Q: What surface of the target does this antibody cover?

A: The target is a bacterial two-component response regulator. The antibody Fv covers two helices that expose small hydrophobic side chains, a neighboring strand, and loops bearing polar and acidic groups.

Q: Here is the target sequence: MNQRAAVIAVVDDDPQVLESLQELLESAGFTPRTFSSGAAFLAVGLSEVDVLITDIGMPDMDGFELQACVEEKHPHISIFLISGRHEKSDRKSSRTEKILRKPFDGHALLESIRRTLATHH

And here are the starting heavy and light chains: VH: QVQLQQSGPRLVRPSQTLSLTCAISGDSITAPDVLYSWIRQSPSRGLEWLGRTILYNFPSNDYAVSVKSRITVNPDTSRNQFTLQLNSVTPEDTALYYCARFEYGTGSSSRTYWGQGTLVTVSS VL: QSALTQPASVSGSPGQSITISCTGTSSDLVLILLLTWYQQHPDKAPKVLLYYGYSRASGVSSRFSGSKSGNTASLTISGLQAEDQADYHCSSLLDDTILVFGGGTKLTVL

Folding the sequences together gives this model.
Amino acid sequence: MNQRAAVIAVVDDDPQVLESLQELLESAGFTPRTFSSGAAFLAVGLSEVDVLITDIGMPDMDGFELQACVEEKHPHISIFLISGRHEKSDRKSSRTEKILRKPFDGHALLESIRRTLATHH
Amino acid sequence: QVQLQQSGPRLVRPSQTLSLTCAISGDSITAPDVLYSWIRQSPSRGLEWLGRTILYNFPSNDYAVSVKSRITVNPDTSRNQFTLQLNSVTPEDTALYYCARFEYGTGSSSRTYWGQGTLVTVSS
Amino acid sequence: QSALTQPASVSGSPGQSITISCTGTSSDLVLILLLTWYQQHPDKAPKVLLYYGYSRASGVSSRFSGSKSGNTASLTISGLQAEDQADYHCSSLLDDTILVFGGGTKLTVL
Repeated sequence: MNQRAAVIAVVDDDPQVLESLQELLESAGFTPRTFSSGAAFLAVGLSEVDVLITDIGMPDMDGFELQACVEEKHPHISIFLISGRHEKSDRKSSRTEKILRKPFDGHALLESIRRTLATHH
Repeated sequence: QVQLQQSGPRLVRPSQTLSLTCAISGDSITAPDVLYSWIRQSPSRGLEWLGRTILYNFPSNDYAVSVKSRITVNPDTSRNQFTLQLNSVTPEDTALYYCARFEYGTGSSSRTYWGQGTLVTVSS
Repeated sequence: QSALTQPASVSGSPGQSITISCTGTSSDLVLILLLTWYQQHPDKAPKVLLYYGYSRASGVSSRFSGSKSGNTASLTISGLQAEDQADYHCSSLLDDTILVFGGGTKLTVL
């Protein structure tokens, strides 16, 4: 059986970030799905997603709220949170170690995704 | 300005197929972060979602359980429209039918558009 | 049965404030986070008042405001006016795909 490419959802209200991450993920053999808001992702984007990458600092529904919604109903989705240069995260568990700070290295992001997918069965 | 214009018959006989069309003007039907739905309204059931189609990124259709065996929603990107087909109708399907476009964004960028409504009567 | 419950009717006098509730019967967090309020006048399509329980749609008066507590969202109309007489609906997303509506609330301005 051929293993399908992992589906990586990306949520960020900045279209330049979405475009950059889409190009990076495609170049690495992943299937990216990009969304401009958490509401859009929840409404139209949940099908067959393996990994969610979401910005924390978004209006109306921030990355922590989105994480809570996804973990409630889709615990199989691995979640990465992205914080801005000057943001501080409120760490509560080992799951918060999936927080990536901007600016981040694209290779480091891809390595983190691959490690996460490797621990998955 | 985005507008939704509905067309279709107002009288359908029992056991026939109800077909309605929703034409979008002012923007492409394939715009990002958008979905399209059919919703009907009756005094006894209020507003009732029937189904949706998503055209951007990873297209899909989803239907309400109550009509899933009888409904099809078909997008037509070349005509910038989408249709409802509801098979084997009964008088219980008599209602005011709306098409809607939901643009999910931030609160300030979210938009919702409804068609003008089509009152469909199912009667012999 | 609907996943969102509204009172069938409310009434108020001009200048007063009224509140319409919408309560989720499920523990689904999305149900309250994505809750949308609509106003519908007779023979018209619904018009959005608030997204996400509180965020006013473009052109909507600040007399309309929303709040959320637990599994209940509330629409408050202050400075009640005759043209506020209408049906009010809440809606949201259930199980990530199903658009659900409350039963609607008829507001009468006395």

How should I read the comparisons?

A: Every structure and binding outcome is a prediction from a modelled interface, not a measurement. Each mutant is made from the incumbent, the best design so far, and compared with it. Antibody residues are marked heavy or light, and numbering runs sequentially along each chain.

Q: What does light Asp28Thr, in CDR-L1, do?

A: It ranks worse than the starting design. Light Asp28 forms a salt bridge with target Lys73, though it also lies near the like charge of target Glu72. Threonine still touches the lysine but cannot pair with its charge, and the lysine's other salt bridge shifts from light Asp96 to light Asp95. The lost attraction seems to outweigh any relief from repulsion.

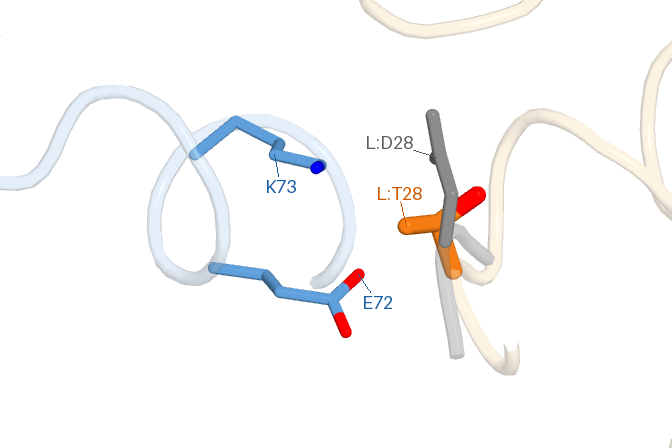
Light Asp28Thr beside target Glu72 and Lys73, with the old side chain gray, the new one orange and target residues blue. Only one of the repeated predictions is pictured each time, with dashes for its possible hydrogen bonds; some don't hold up in repeat predictions, and the text doesn't count them.

Q: And light Leu93Met, in CDR-L3?

A: Computed binding goes down. Both side chains rest against target Ala43, but target Lys73 loses its packing with light Asp28 and trades light Asp96 for light Asp95 as a partner. The longer, more flexible methionine may disturb the surrounding loops.

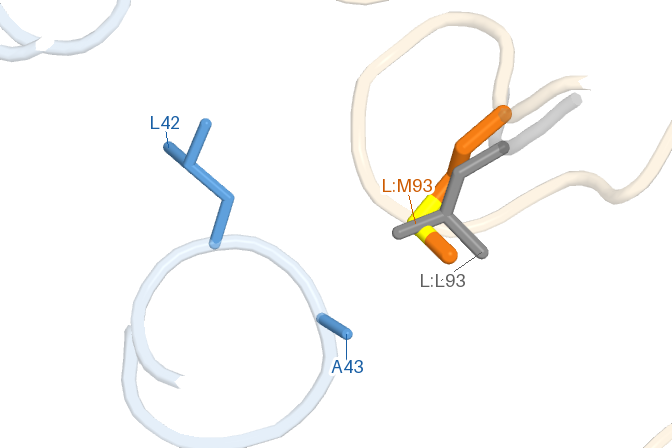
Light Leu93Met with target Leu42 and Ala43.

Q: How does light Ser27Ile, in CDR-L1, fare?

A: The ranking is about the same, so the incumbent stays. Either residue only grazes target Glu72, and the added hydrophobic bulk apparently finds little to cover. A new hydrogen bond from light Tyr54 to the backbone of target Asp60 brings no clear advantage.

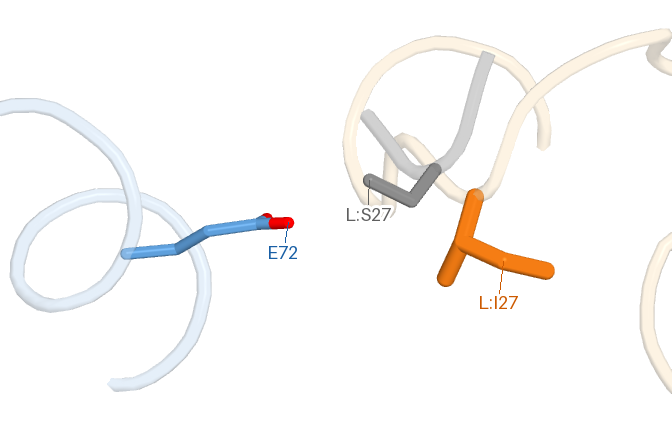
Light Ser27Ile near target Glu72.

Q: What about heavy Arg52Leu, in CDR-H2?

A: The modelled interaction gets weaker. The arginine donates a hydrogen bond to the backbone of target Ala43, whereas leucine, shorter and without a side-chain donor, makes no lasting contact. The salt bridge from light Asp96 to target Lys73 also disappears. Both losses probably contribute.

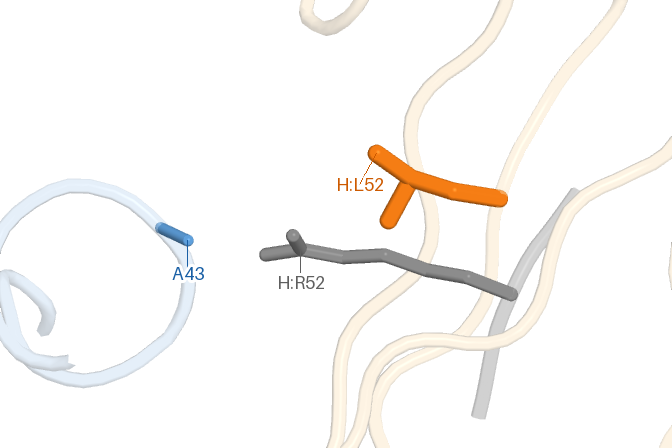
Heavy Arg52Leu with target Ala43.

Q: In the same loop, what happens with heavy Phe58Ser?

A: It ranks better and becomes the incumbent. Phenylalanine lies against target Thr31 and Arg33, while serine only brushes target Arg33 and Ser47. Reduced contact does not itself explain the gain, though a small hydroxyl group may suit this polar edge better than an aromatic ring.

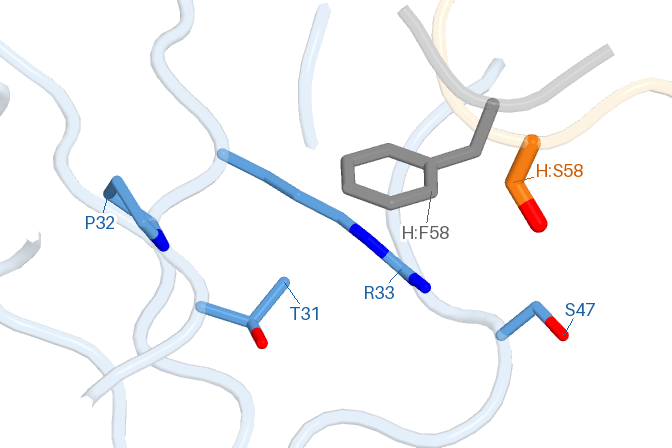
Heavy Phe58Ser among target Thr31, Pro32, Arg33 and Ser47.

Q: What comes of heavy Ser58Tyr + heavy Thr106Arg, in CDR-H2 and CDR-H3?

A: Computed binding drops sharply. The tyrosine packs against target Arg33 and Phe35 and hydrogen bonds to the backbone of target Thr34. At heavy 106, threonine's contact with target Pro59 gives way to arginine's with target Asp13, and elsewhere light Leu33 loses target Met61. New contacts evidently do not guarantee a better fit, but neither replacement can be blamed separately.

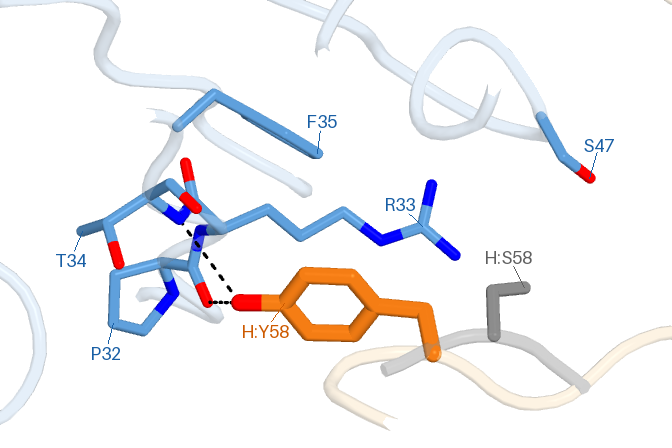
Heavy Ser58Tyr with target Arg33, Thr34, Phe35 and nearby residues.

Q: How about heavy Gly105Ser, in CDR-H3?

A: The calculation disfavors it. The glycine backbone hydrogen bonds to target Ser37, but serine loses that bond and merely skims target Ser36 and Ser37. Having no side chain, glycine probably allows the close approach or backbone shape that the bond requires.

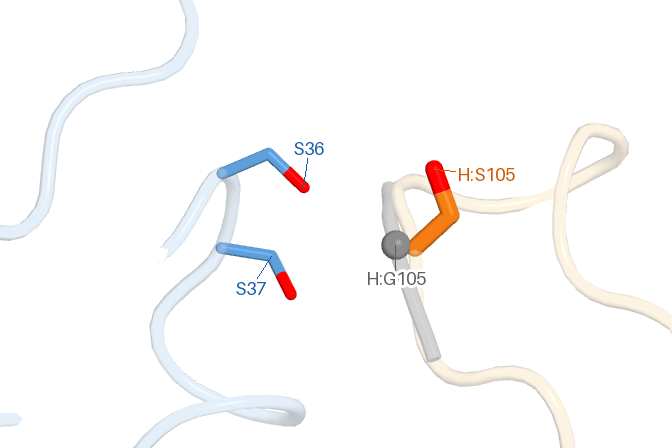
Heavy Gly105Ser beside target Ser36 and Ser37.

Q: And heavy Gly107Lys + light Leu94Gln, in CDR-H3 and CDR-L3?

A: This mutant ranks far worse. Heavy 107 keeps its backbone hydrogen bond to target Asp60, and the lysine adds packing there. Light 94 has no persistent target contact in either form. The contacts do not explain the drop; either replacement might strain its loop.

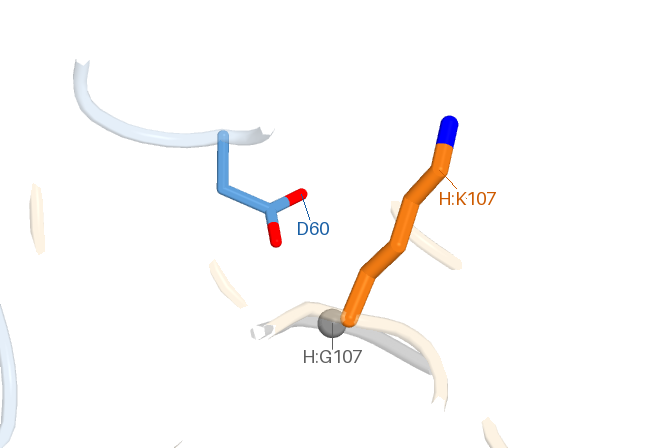
Heavy Gly107Lys with target Asp60.

Q: In those same loops, what does heavy Tyr104Glu + light Asp95Trp do?

A: It is predicted to diminish binding greatly. In the incumbent, heavy Tyr104 covers target Ala39, Ala40 and Ala43, and light Asp95 forms a salt bridge with target Lys73. The mutant cannot be placed reliably on the target, so its contacts are unknown. Putting a charge on the alanine patch and removing a partner of the lysine are both plausible costs, and this pair does not separate them.

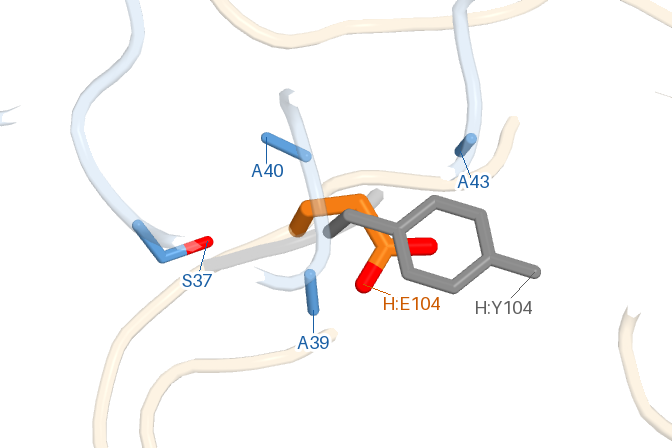
Heavy Tyr104Glu with target Ser37, Ala39, Ala40 and Ala43.

Q: What is the result for heavy Pro32Lys, in CDR-H1?

A: Computed binding goes up, and heavy Lys32 joins heavy Ser58 in the incumbent. Proline has no stable contact with the target, whereas lysine hydrogen bonds to both the backbone and side chain of target Thr34. A long side chain tipped with a donor seems well suited to reaching this strand, although removing proline may also free the loop.

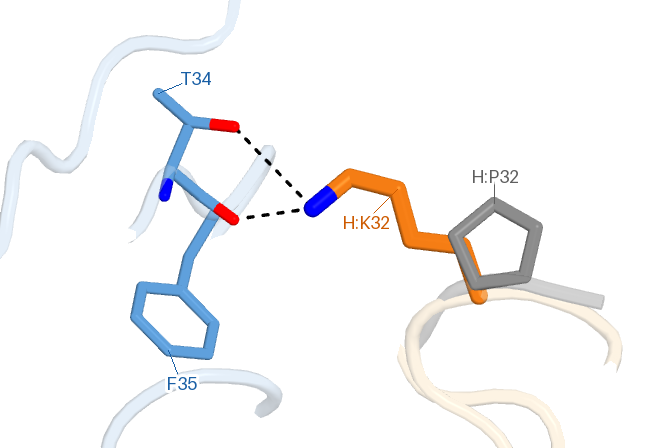
Heavy Pro32Lys near target Thr34 and Phe35.

Q: And light Leu34Lys, in CDR-L1?

A: The modelled interaction gets much weaker. The leucine sits against target Ala39 and Met61, both nonpolar. With lysine, no dependable arrangement of the complex emerges. The likely problem is the cost of burying a charge in a hydrophobic spot.

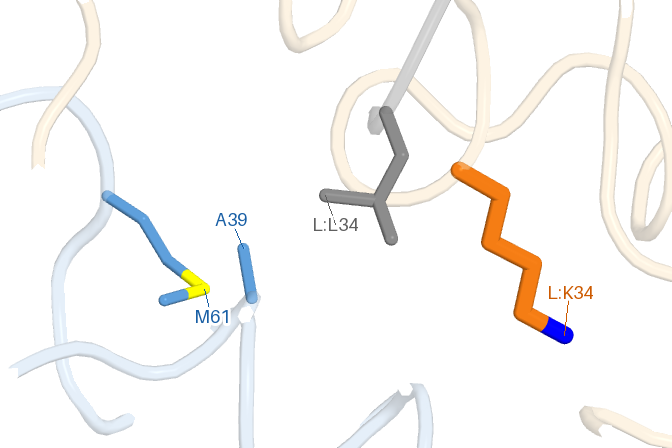
Light Leu34Lys with target Ala39 and Met61.

Q: What about its neighbor, light Leu33Trp?

A: It ranks worse. Tryptophan keeps leucine's contacts with target Met61 and Glu65 and adds target Cys69. Farther away, heavy Asp33 gains target Phe35 and heavy Asn57 gains target Arg33. However, heavy Tyr104 loses target Ala39 and light Leu34 loses target Met61, suggesting that the large ring fits at the expense of nearby packing.

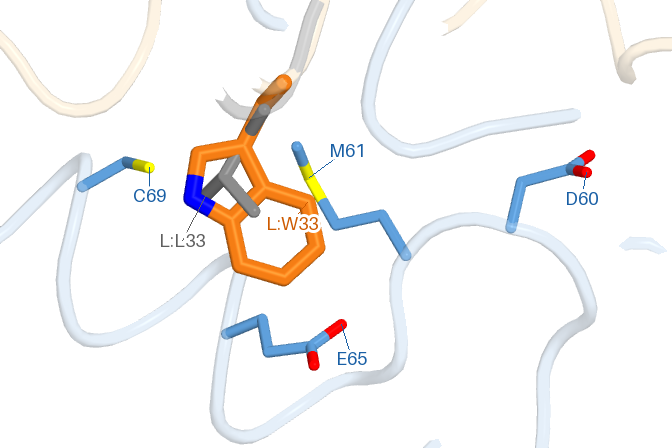
Light Leu33Trp among target Asp60, Met61, Glu65 and Cys69.

Q: How does light Leu29Ile, also in CDR-L1, compare?

A: It is disfavored by the calculation. Leucine touches target Ala68 and Cys69, but isoleucine retains only the cysteine, and light Asp28 stops packing against target Lys73. The two isomers are similarly hydrophobic, so shape is the likely cause: isoleucine branches closer to the backbone and may span this helix less well.

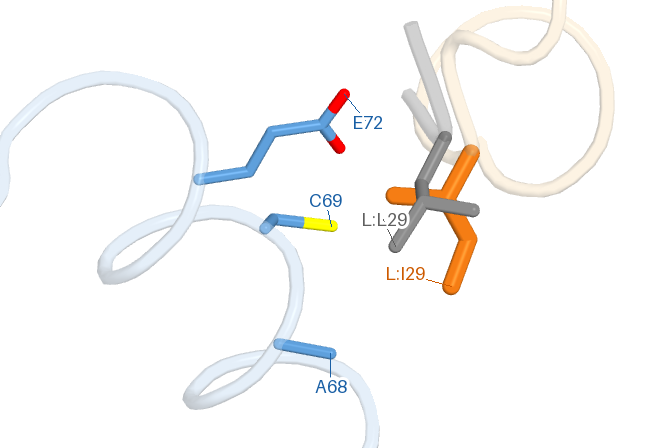
Light Leu29Ile with target Ala68, Cys69 and Glu72.

Q: What happens with heavy Leu35Ala + light Ile98Lys, in CDR-H1 and CDR-L3?

A: The pair is predicted to boost binding, and both replacements enter the incumbent. Heavy Leu35 presses on target Val44, which alanine scarcely reaches, and light 98 has no regular target contact before or after. Heavy Tyr104 gains target Val44 and gives up target Ala39, perhaps using the vacated room. Heavy Asn57 now meets target Arg33, light Ser55 hydrogen bonds to target Asp60, and heavy Thr106 leaves target Pro59. The gain may come from this resettling, but it cannot be assigned to either replacement alone.

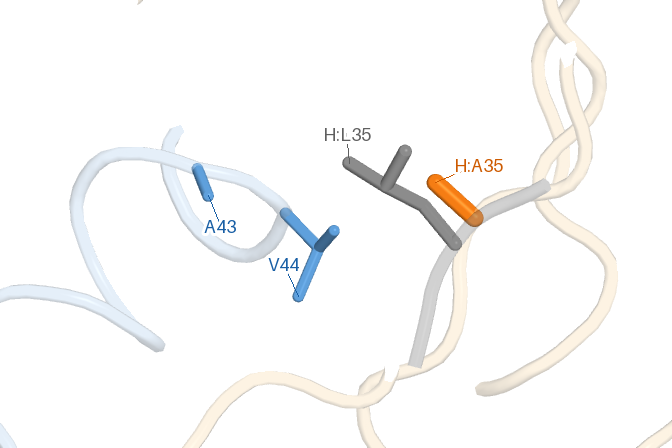
Heavy Leu35Ala beside target Ala43 and Val44.

Q: And light Tyr54Gln, in CDR-L2?

A: Computed binding is essentially unchanged, and the incumbent keeps its tyrosine. Although light Tyr54 hydrogen bonds to target Asp60 in the starting design, it has no consistent contact in the incumbent, and neither does glutamine. Light Leu34 picks up target Leu42 without evident benefit.

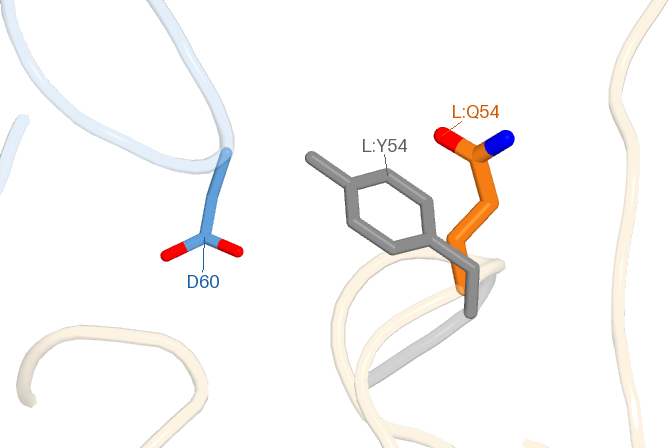
Light Tyr54Gln near target Asp60.

Q: Which design ranks highest overall?

A: The one carrying heavy Pro32Lys + heavy Leu35Ala + heavy Phe58Ser + light Ile98Lys. It ranks far better than the start, and its interface is predicted with confidence.

Its sequences are: VH: QVQLQQSGPRLVRPSQTLSLTCAISGDSITAKDVAYSWIRQSPSRGLEWLGRTILYNSPSNDYAVSVKSRITVNPDTSRNQFTLQLNSVTPEDTALYYCARFEYGTGSSSRTYWGQGTLVTVSS VL: QSALTQPASVSGSPGQSITISCTGTSSDLVLILLLTWYQQHPDKAPKVLLYYGYSRASGVSSRFSGSKSGNTASLTISGLQAEDQADYHCSSLLDDTKLVFGGGTKLTVL

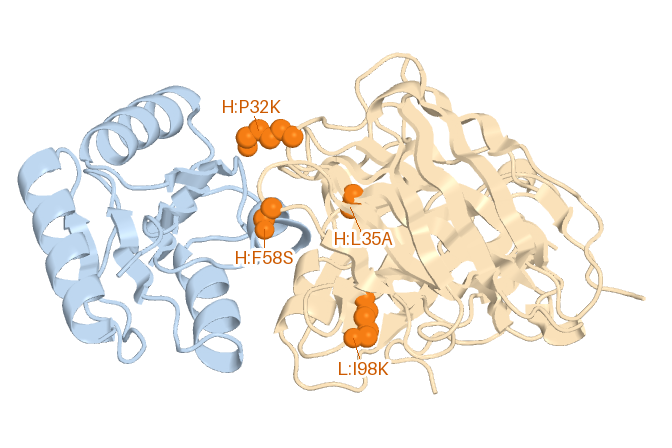
The whole final complex, with the target pale blue, the antibody pale orange and side chains that differ from the start as orange spheres.

Q: So what does this target want from a binder?

A: The predictions favor closely fitted, uncharged side chains over its hydrophobic surface. Heavy Tyr104, heavy Ile54 and light Leu93 cover the patch formed by target Ala40, Ala43 and Val44, with light Leu34 on target Ala39. Light Leu29, Val30 and Leu33 cover the area around target Met61, Ala68 and Cys69. At light 29, 33, 34 and 93, leucine outranks the alternative tried.

Around that center, they favor specific polar partners. Long donors at heavy Lys32 and Arg52 reach the backbone of target Thr34 and Ala43, and acidic light Asp28 and Asp96 pair with target Lys73. Small residues also have a place: heavy Gly105 and Gly107 offer their backbones to target Ser37 and Asp60, and heavy Ser58 hydrogen bonds to target Ser47 in the final design. Heavy Ala35 and light Lys98 are supported only as a pair.

The predictions argue against putting charge into the hydrophobic center, removing the arginine at heavy 52 or the acid at light 28, and adding bulk at heavy 58, heavy 105 or light 33, even where a larger side chain touches more of the target.